How does a small protein hold on to a surface that is part greasy helix, part strand edge? Nonpolar side chains need covering, the strand's backbone needs hydrogen-bond partners, and charged residues lie among them. That is the problem posed by our target, an HK97 gp10 family phage protein from Pedobacter.

The target's sequence is: MITGLDKALSRLTTKFVRVENAILDGITSVGEAIKADASSYASAIGFFDNDGNWVELNGAIKGGATNKGQGYRIWVDAGKMGAYVEFGTGEYASGTLAAYNQEWRELARQFYVNGKGRLPARPYMYPAWVKNTTGLTDNLRKRMNNPY

We start from this 88-residue minibinder: MSKEKKKGGFKQQIDLSPLAKEMFEALKKELKEVRDFAKELVEKNGDDDEDELLKEIDKRYEEAKKKLEDVFEKLDKKPATLTVDAGQ

Folding the sequences together gives this model.
């Protein structure tokens, strides 16, 4: 009787640890995949920064753990060009709005409505984000419920 | 740089706190089921030490529940997030 209880509690304690680890490992794994895919999609994109230096966009895409391992951040160390390249500016931004999902269209709107630039959109982060986050919650839920 | 604002950037985030809460609640439910099943077995057997065994089951349940709640509290204080941003 007490032995059977100990086995059941031990199994639950193990599952609890697996849930925590699955969430944290999943965030890191997906985050690293987003960084890699965004860098790939951004290949051959370059521009001059405010200091006159040539910047290759794919080399400016950074990633790392945050929140003491409970988060992952991908950022683009290219000033405002990181956003401008993604969404375009001015009337050129309007050419990609239909391609984004609703959440990303809201992000893009500021570059269309208020922009006067002539930079065509060259999305690199959106496709990386959608590819790697589609089904993320469902995949994590399955991994947490898998006994292995 | 009072004039240089971060306007013109973007941020997108996924917060897995709802998923963590969902899984925590599922584990709490499983823990209660383990407790209830163990009590049912003790009550069916009708052993001379039934009351002592029922108290021990409750004690172990409460200890496991506290451990579960402590870990969830840590996850709740520091949300598990995935973030992309650009624009300084």
């Amino acid at each position: 009787m007490i032995t059977g209880l100990d086995k059941a509690l031990s199994r639950l304690t193990t599952k609890f640890v697996r849930v925590e680890n699955a969430i944290l490992d999943g965030i890191t794994s997906v985050g690293e995949a987003i960084k890699a895919d965004a860098s790939s999609y951004a290949s051959a994109i370059g521009f001059f920064d405010n200091d006159g230096n040539w910047v290759e966009l794919n080399g400016a895409i950074k990633g790392g753990a945050t929140n003491k391992g409970q988060g992952y951040r991908i950022w683009v160390d290219a000033g405002k060009m990181g956003a401008y390249v993604e969404f375009g500016t001015g009337e050129y931004a309007s050419g990609t709005l239909a391609a984004y999902n609703q959440e990303w269209r809201e992000l893009a709107r500021q570059f269309y409505v208020n922009g006067k630039g002539r930079l065509p959109a060259r999305p690199y982060m959106y496709p990386a984000w959608v590819k790697n986050t589609t089904g993320l919650t469902d995949n994590l839920r399955k991994r947490m419920n898998n006994p292995y | 740089m009072s004039k240089e604002k971060k306007k013109g950037g973007f941020k997108q985030q996924i917060d897995l706190s709802p998923l963590a809460k969902e899984m925590f609640e599922a584990l709490k439910k499983e823990l209660k089921e383990v407790r209830d099943f163990a009590k049912e077995l003790v009550e069916k057997n009708g052993d001379d030490d039934e009351d002592e065994l029922l108290k021990e089951i409750d004690k172990r349940y409460e200890e496991a529940k506290k451990k579960l709640e402590d870990v969830f509290e840590k996850l709740d204080k520091k949300p598990a997030t995935l973030t992309v941003d650009a624009g300084q």

The binder lays two helices against the target's helices and pairs its third strand with a target strand. Every structure and effect here comes from a computational prediction of the interface, and nothing is measured. Each variant is built on the running best and compared with it.

We begin with P79Y and L82R. The binder's Pro79 makes a backbone hydrogen bond to the target's Asn67, while Leu82, in the third strand, rests on the target's Ile34, Tyr72 and Trp129. Predicted affinity is far lower. The binder shifts, Tyr79 meets the target's Leu24 and Gly69, and Arg82 finds no stable partner. A charge probably suits that nonpolar pocket poorly, though either mutation could contribute.

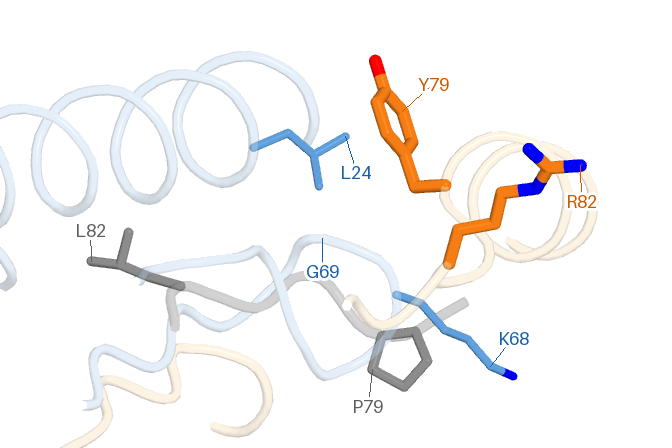
L82R and P79Y near the target's Leu24, Lys68 and Gly69, with the old binder laid onto the new pose, old side chains gray, new ones orange and target residues blue. These views use one predicted model apiece and draw its polar contacts as dashes; the description keeps to bonds found in a majority of the models.

The next variant combines K7D, L82S and T83M. Besides Leu82, it replaces Lys7, whose backbone bonds to the target's Lys80, and Thr83, whose backbone pairs with the target's Tyr72 and Ile74. This is predicted to impair binding severely. The pose moves, and none of the new residues keeps a lasting contact. Serine may be too small and polar for the pocket, leaving the strand unanchored.

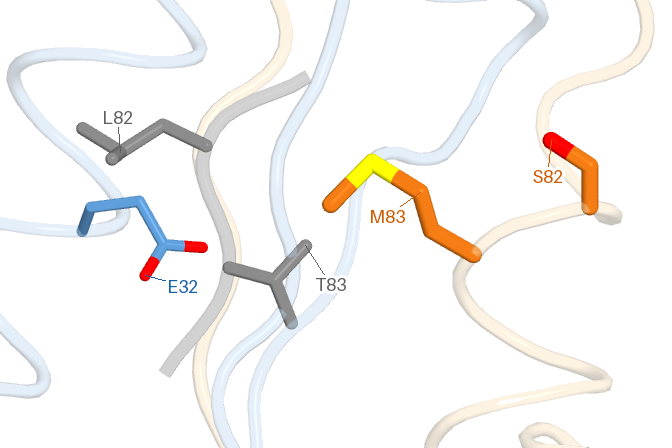
L82S and T83M with the target's Glu32, the old binder laid onto the new pose.

Now take F10E, R60V and L82K. The binder's Phe10 nestles among the target's Ala83, Glu86, Phe87, Trp104, Leu107 and Met125. Arg60, on the second helix, touches the target's Leu5 and forms a salt bridge with its Asp6. The set, with Leu82 again replaced, is predicted to be very harmful, and the binder can no longer be placed reliably. Charging two hydrophobic anchors is a plausible cause, but we cannot apportion the damage.

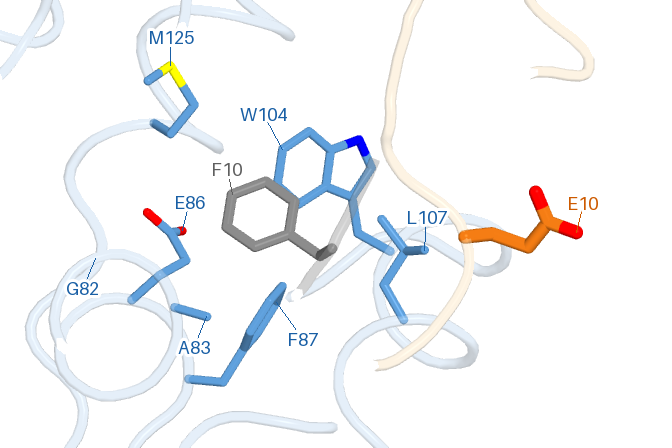
F10E laid onto the earlier design's pose, among the target's Phe87, Trp104, Leu107 and Met125.

G9I and A86I both add bulk. The binder's Gly9 bonds through its backbone to the target's Gln110, and Ala86 lies against the target's Val76 and Gly82. Predicted affinity is about the same. Ile9 loses that bond, while Ile86 reaches the target's Glu86, Phe87 and Met125. The binder's Phe10 gives up part of the same surface, so this looks like an exchange of contacts.

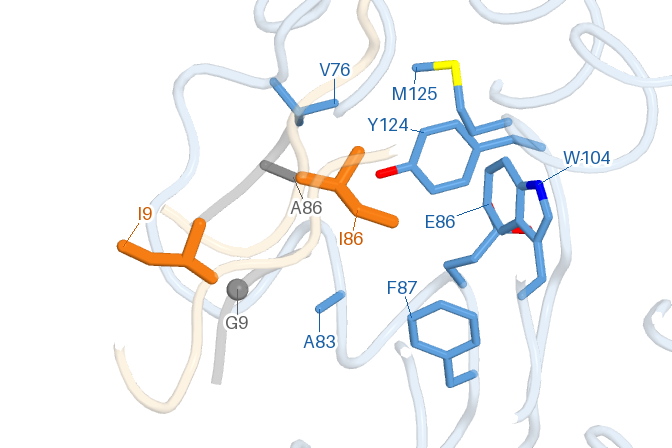
A86I and G9I, with the target's Val76, Glu86, Phe87 and Met125.

On the helices we try L16A, M23R and K67F. The binder's Leu16 covers the target's Ile23 and Ile27, Met23 touches its Val19 and Met144, and Lys67 grazes its Phe16. Together they are predicted to be harmless. Ala16 makes only faint contact, but Phe67 settles on the target's Thr13 and Val17. Arg23 keeps methionine's partners and hydrogen-bonds to the target's Asn145, though it nears the like-charged Lys15. Gains and losses may cancel.

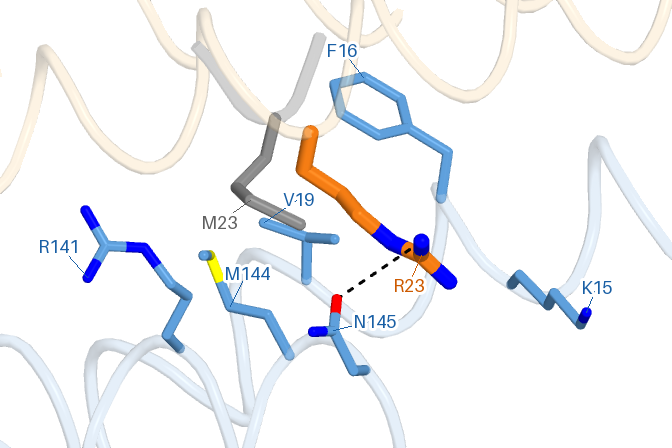
M23R beside the target's Lys15, Val19, Met144 and Asn145.

Then come V71I and K78E. The binder's Val71 touches the target's Glu20. Lys78, in the loop before the third strand, makes a backbone bond to the target's Gln70 and sits close to its Lys68. Predicted affinity is higher, and both mutations enter the running best. Ile71 adds contact with the target's Phe16, and Glu78 keeps the backbone bond without the repulsion between lysines. Either change could account for the gain.

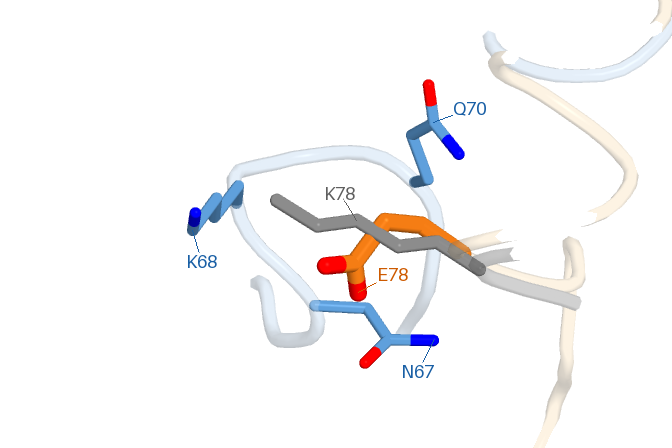
K78E with the target's Asn67, Lys68 and Gln70.

On that design we make K3S, V34I and I57V. The binder's Lys3 has no regular partner, Val34 touches the target's Ala8 and Leu12, and Ile57 touches its Leu5. Binding is predicted to be essentially unchanged. Ser3 only brushes the target, Ile34 extends to the target's Leu9, and Val57 still reaches Leu5. This patch seems to tolerate small exchanges among branched nonpolar residues.

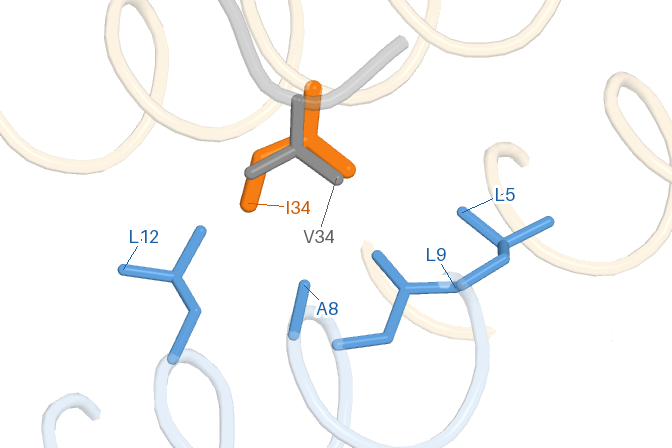
V34I against the target's Leu5, Ala8, Leu9 and Leu12.

A86I returns, paired with E4I. The binder's Glu4 makes no consistent contact, and Ala86 still lies on the target's Val76 and Gly82. The pair is predicted to be neutral. Ile4 skims the target's Val113. Ile86 spreads over the target's Ala83, Glu86, Phe87 and Met125, again apparently at the expense of the binder's Phe10.

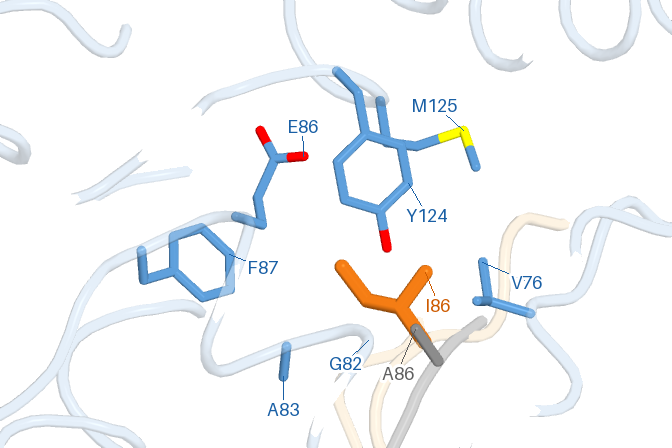
A86I with the target's Val76, Ala83, Glu86, Phe87 and Met125.

Consider K7G, F10Y and L27E. The binder's Lys7 now just grazes the target's Lys80, Phe10 fills its hydrophobic pocket, and Leu27, on the first helix, lies across the target's Lys15, Phe16 and Val19. These are predicted to impair binding. Gly7 changes little, and Tyr10 keeps the ring's contacts while hydrogen-bonding to the target's Tyr124. Glu27 forms a salt bridge with Lys15 but leaves Phe16. Losing that nonpolar cover may outweigh the new polar bonds, although the tyrosine is not cleared of blame.

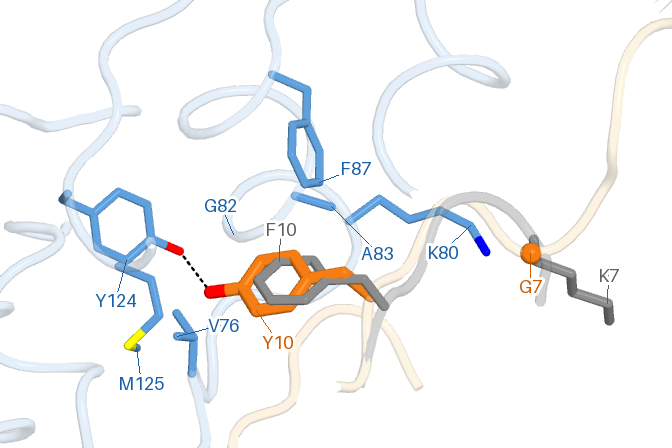
F10Y and K7G, with the target's Lys80, Phe87, Tyr124 and Met125.

Another variant joins S2A to A86I. The binder's Ser2 has no settled contact, and Ala86 has its usual partners, the target's Val76 and Gly82. Predicted affinity holds level. Ala2 stays unengaged, and the binder's Phe10 once more cedes the target's Ala83 and Glu86 to Ile86. Evidently there is room for isoleucine, but little to gain.

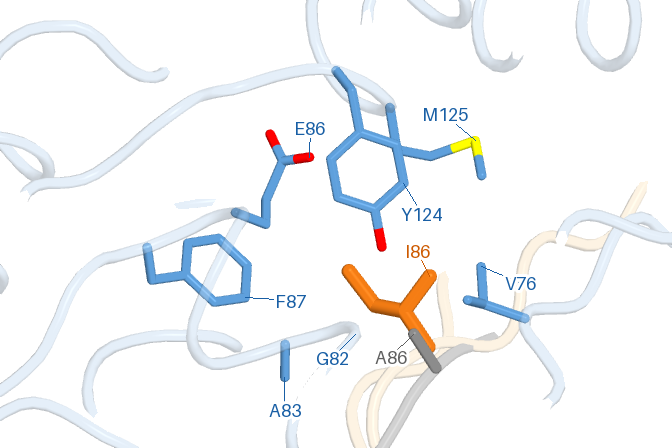
A86I among the target's Val76, Gly82, Ala83, Glu86 and Phe87.

L53W and I71L both fall on the binder's second helix, where Leu53 touches the target's Ile2 and Ile71 touches its Phe16 and Glu20. They are predicted to be harmless. Trp53 stays on Ile2, and Leu71 keeps Phe16 while trading Glu20 for Val17. Neither position appears to demand an exact shape.

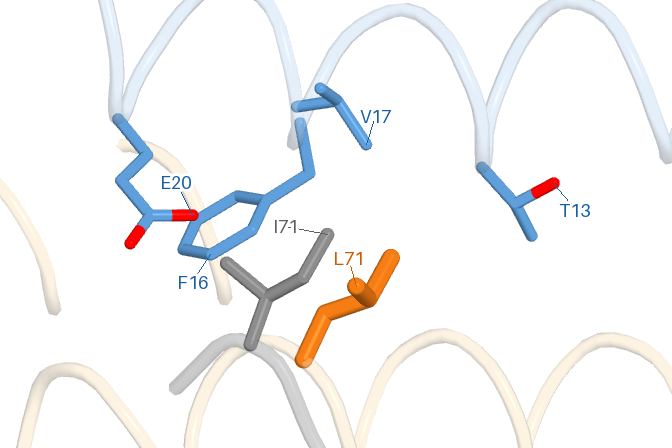
I71L near the target's Thr13, Phe16, Val17 and Glu20.

Around the third strand we try T81Y, L82W and G87Q. The binder's Thr81 and Gly87 make backbone bonds to the target's Tyr72 and Gly79, respectively, and Leu82 occupies its pocket. Predicted affinity is much lower. Tyr81 keeps the strand pairing and hydrogen-bonds to the target's Thr66, but Gln87 loses glycine's backbone bond. Trp82 leaves the target's Ile34 and Tyr72 for its Gly26, Ile27, Val30 and Leu136, and the binder's Leu16 comes off Ile27. The large ring may disturb neighboring packing, though the other mutations could share the cost.

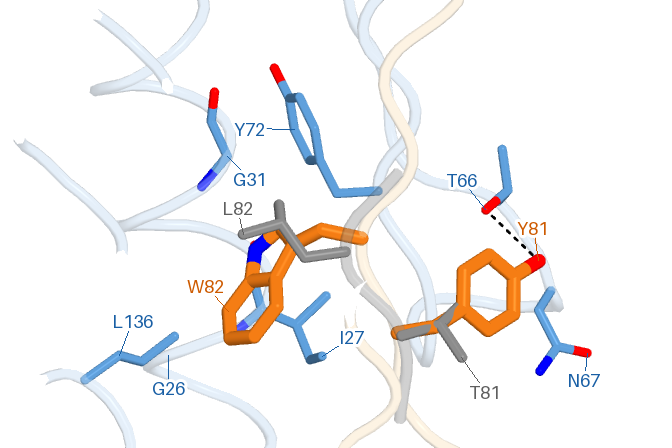
L82W and T81Y, with the target's Gly26, Ile27, Thr66, Asn67, Tyr72 and Leu136.

Now L27E appears with E78T. The binder's Leu27 covers the target's Lys15, Phe16 and Val19, and Glu78 bonds through its backbone to the target's Gln70. The combination is predicted to be harmful. Thr78 preserves that bond, while Glu27 turns to the target's Arg18, forming a salt bridge, and touches its Met144. Both variants carrying Glu27 lose its contact with Phe16 and fare worse, which suggests that an ion pair cannot replace leucine's packing here.

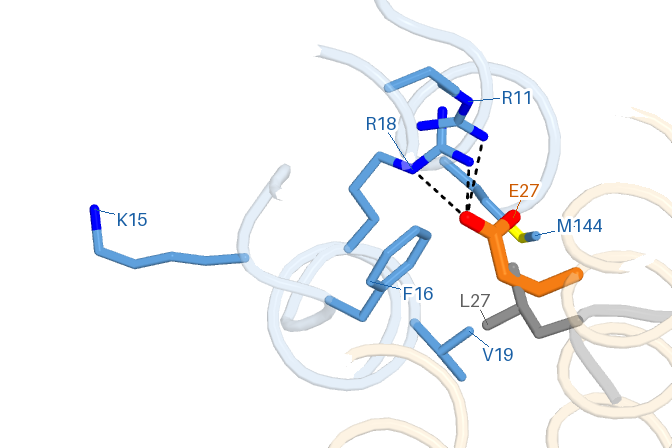
L27E with the target's Lys15, Phe16, Arg18, Val19 and Met144.

Next we have Q13R, L53M and L68Q. The binder's Gln13 lightly touches the target's Trp129, Leu53 meets its Ile2, and Leu68 rests on its Phe16. Binding is predicted to be greatly impaired, and the binder adopts a different pose. Arg13 lands by the target's Trp75 and like-charged Arg73, Met53 is disengaged, and Gln68 moves to the target's Met144. The lost leucine at Phe16 and the added charge are both suspects.

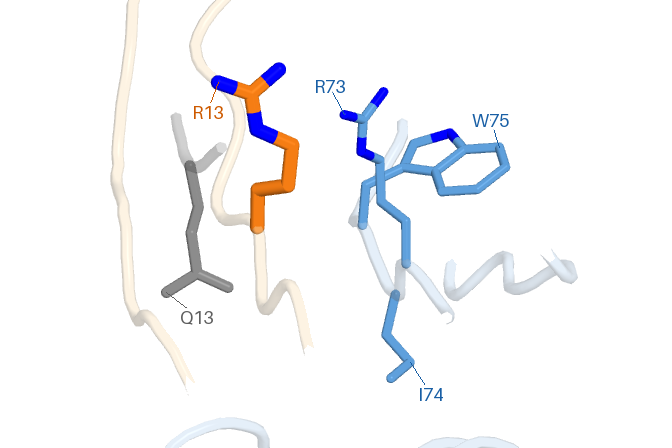
Q13R beside the target's Arg73, Ile74 and Trp75, the old binder laid onto the new pose.

We also test L53M with D49S, replacing the leucine on the target's Ile2 and a loop aspartate with no persistent contact. Predicted affinity hardly moves. Ser49 remains free, and Met53 touches the target's Met1. Since methionine is tolerated here, Q13R or L68Q more likely explains the previous loss.

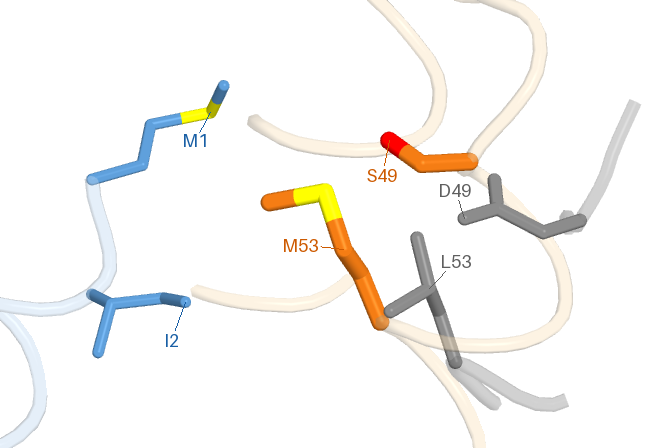
L53M and D49S, with the target's Met1 and Ile2.

Now take M23L, V34I and A80M. The binder's Met23 touches the target's Val19 and Met144, and Val34 its Ala8 and Leu12. Ala80, at the start of the third strand, scarcely reaches the target's Ile23, Leu24, Ile27 and Gln70. The set is predicted to be helpful and becomes the running best. Leu23 keeps methionine's partners, Ile34 adds the target's Leu9, and Met80 presses against Ile23, Leu24 and Gln70. Elsewhere, the binder's Phe24 takes over the target's Phe16 and Glu20 from Ile71. V34I was part of a neutral variant earlier, so filling the gap at position 80 is an attractive explanation, but no variant isolates it.

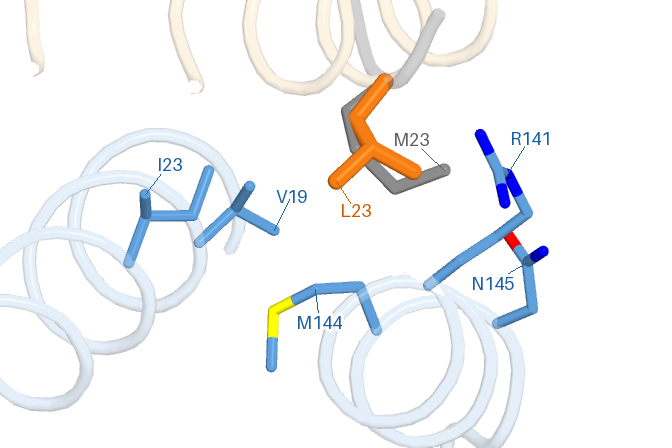
M23L with the target's Val19, Ile23, Arg141, Met144 and Asn145.

That is the best design overall. It carries M23L, V34I, V71I, K78E and A80M, its interface is confidently modelled, and its predicted affinity is far higher than at the start.

Its sequence is: MSKEKKKGGFKQQIDLSPLAKELFEALKKELKEIRDFAKELVEKNGDDDEDELLKEIDKRYEEAKKKLEDIFEKLDKEPMTLTVDAGQ

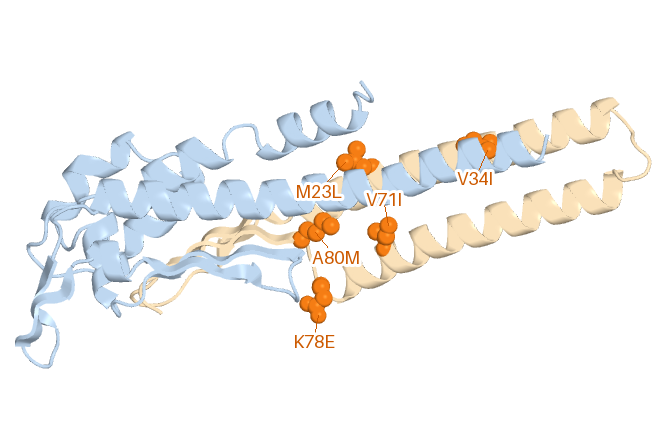
The final complex, with the target pale blue, the binder pale orange and side chains that differ from the start as orange spheres.

So what does this target want? The predictions favor a binder strand paired with the target's Tyr72, Ile74 and Val76, and anchored by a medium-sized nonpolar side chain at binder position 82. Every variant replacing that leucine, whether with a charged, small or bulky residue, is predicted to bind far more weakly, albeit always with other mutations present. The favored designs also keep phenylalanine at binder position 10, against the target's Phe87 and Trp104, and leucines at 27 and 68, over the target's Phe16.

Around these anchors, the predictions favor a longer nonpolar residue at binder position 80 and glutamate over lysine at 78, near the target's Lys68, though neither was tested alone. Binder positions 34, 53, 57 and 71 accept varied nonpolar residues, and extra bulk at 86 brings no predicted gain. Avoid charging the hydrophobic pockets, giving up nonpolar packing for a salt bridge, or adding contacts that merely displace those the binder already makes.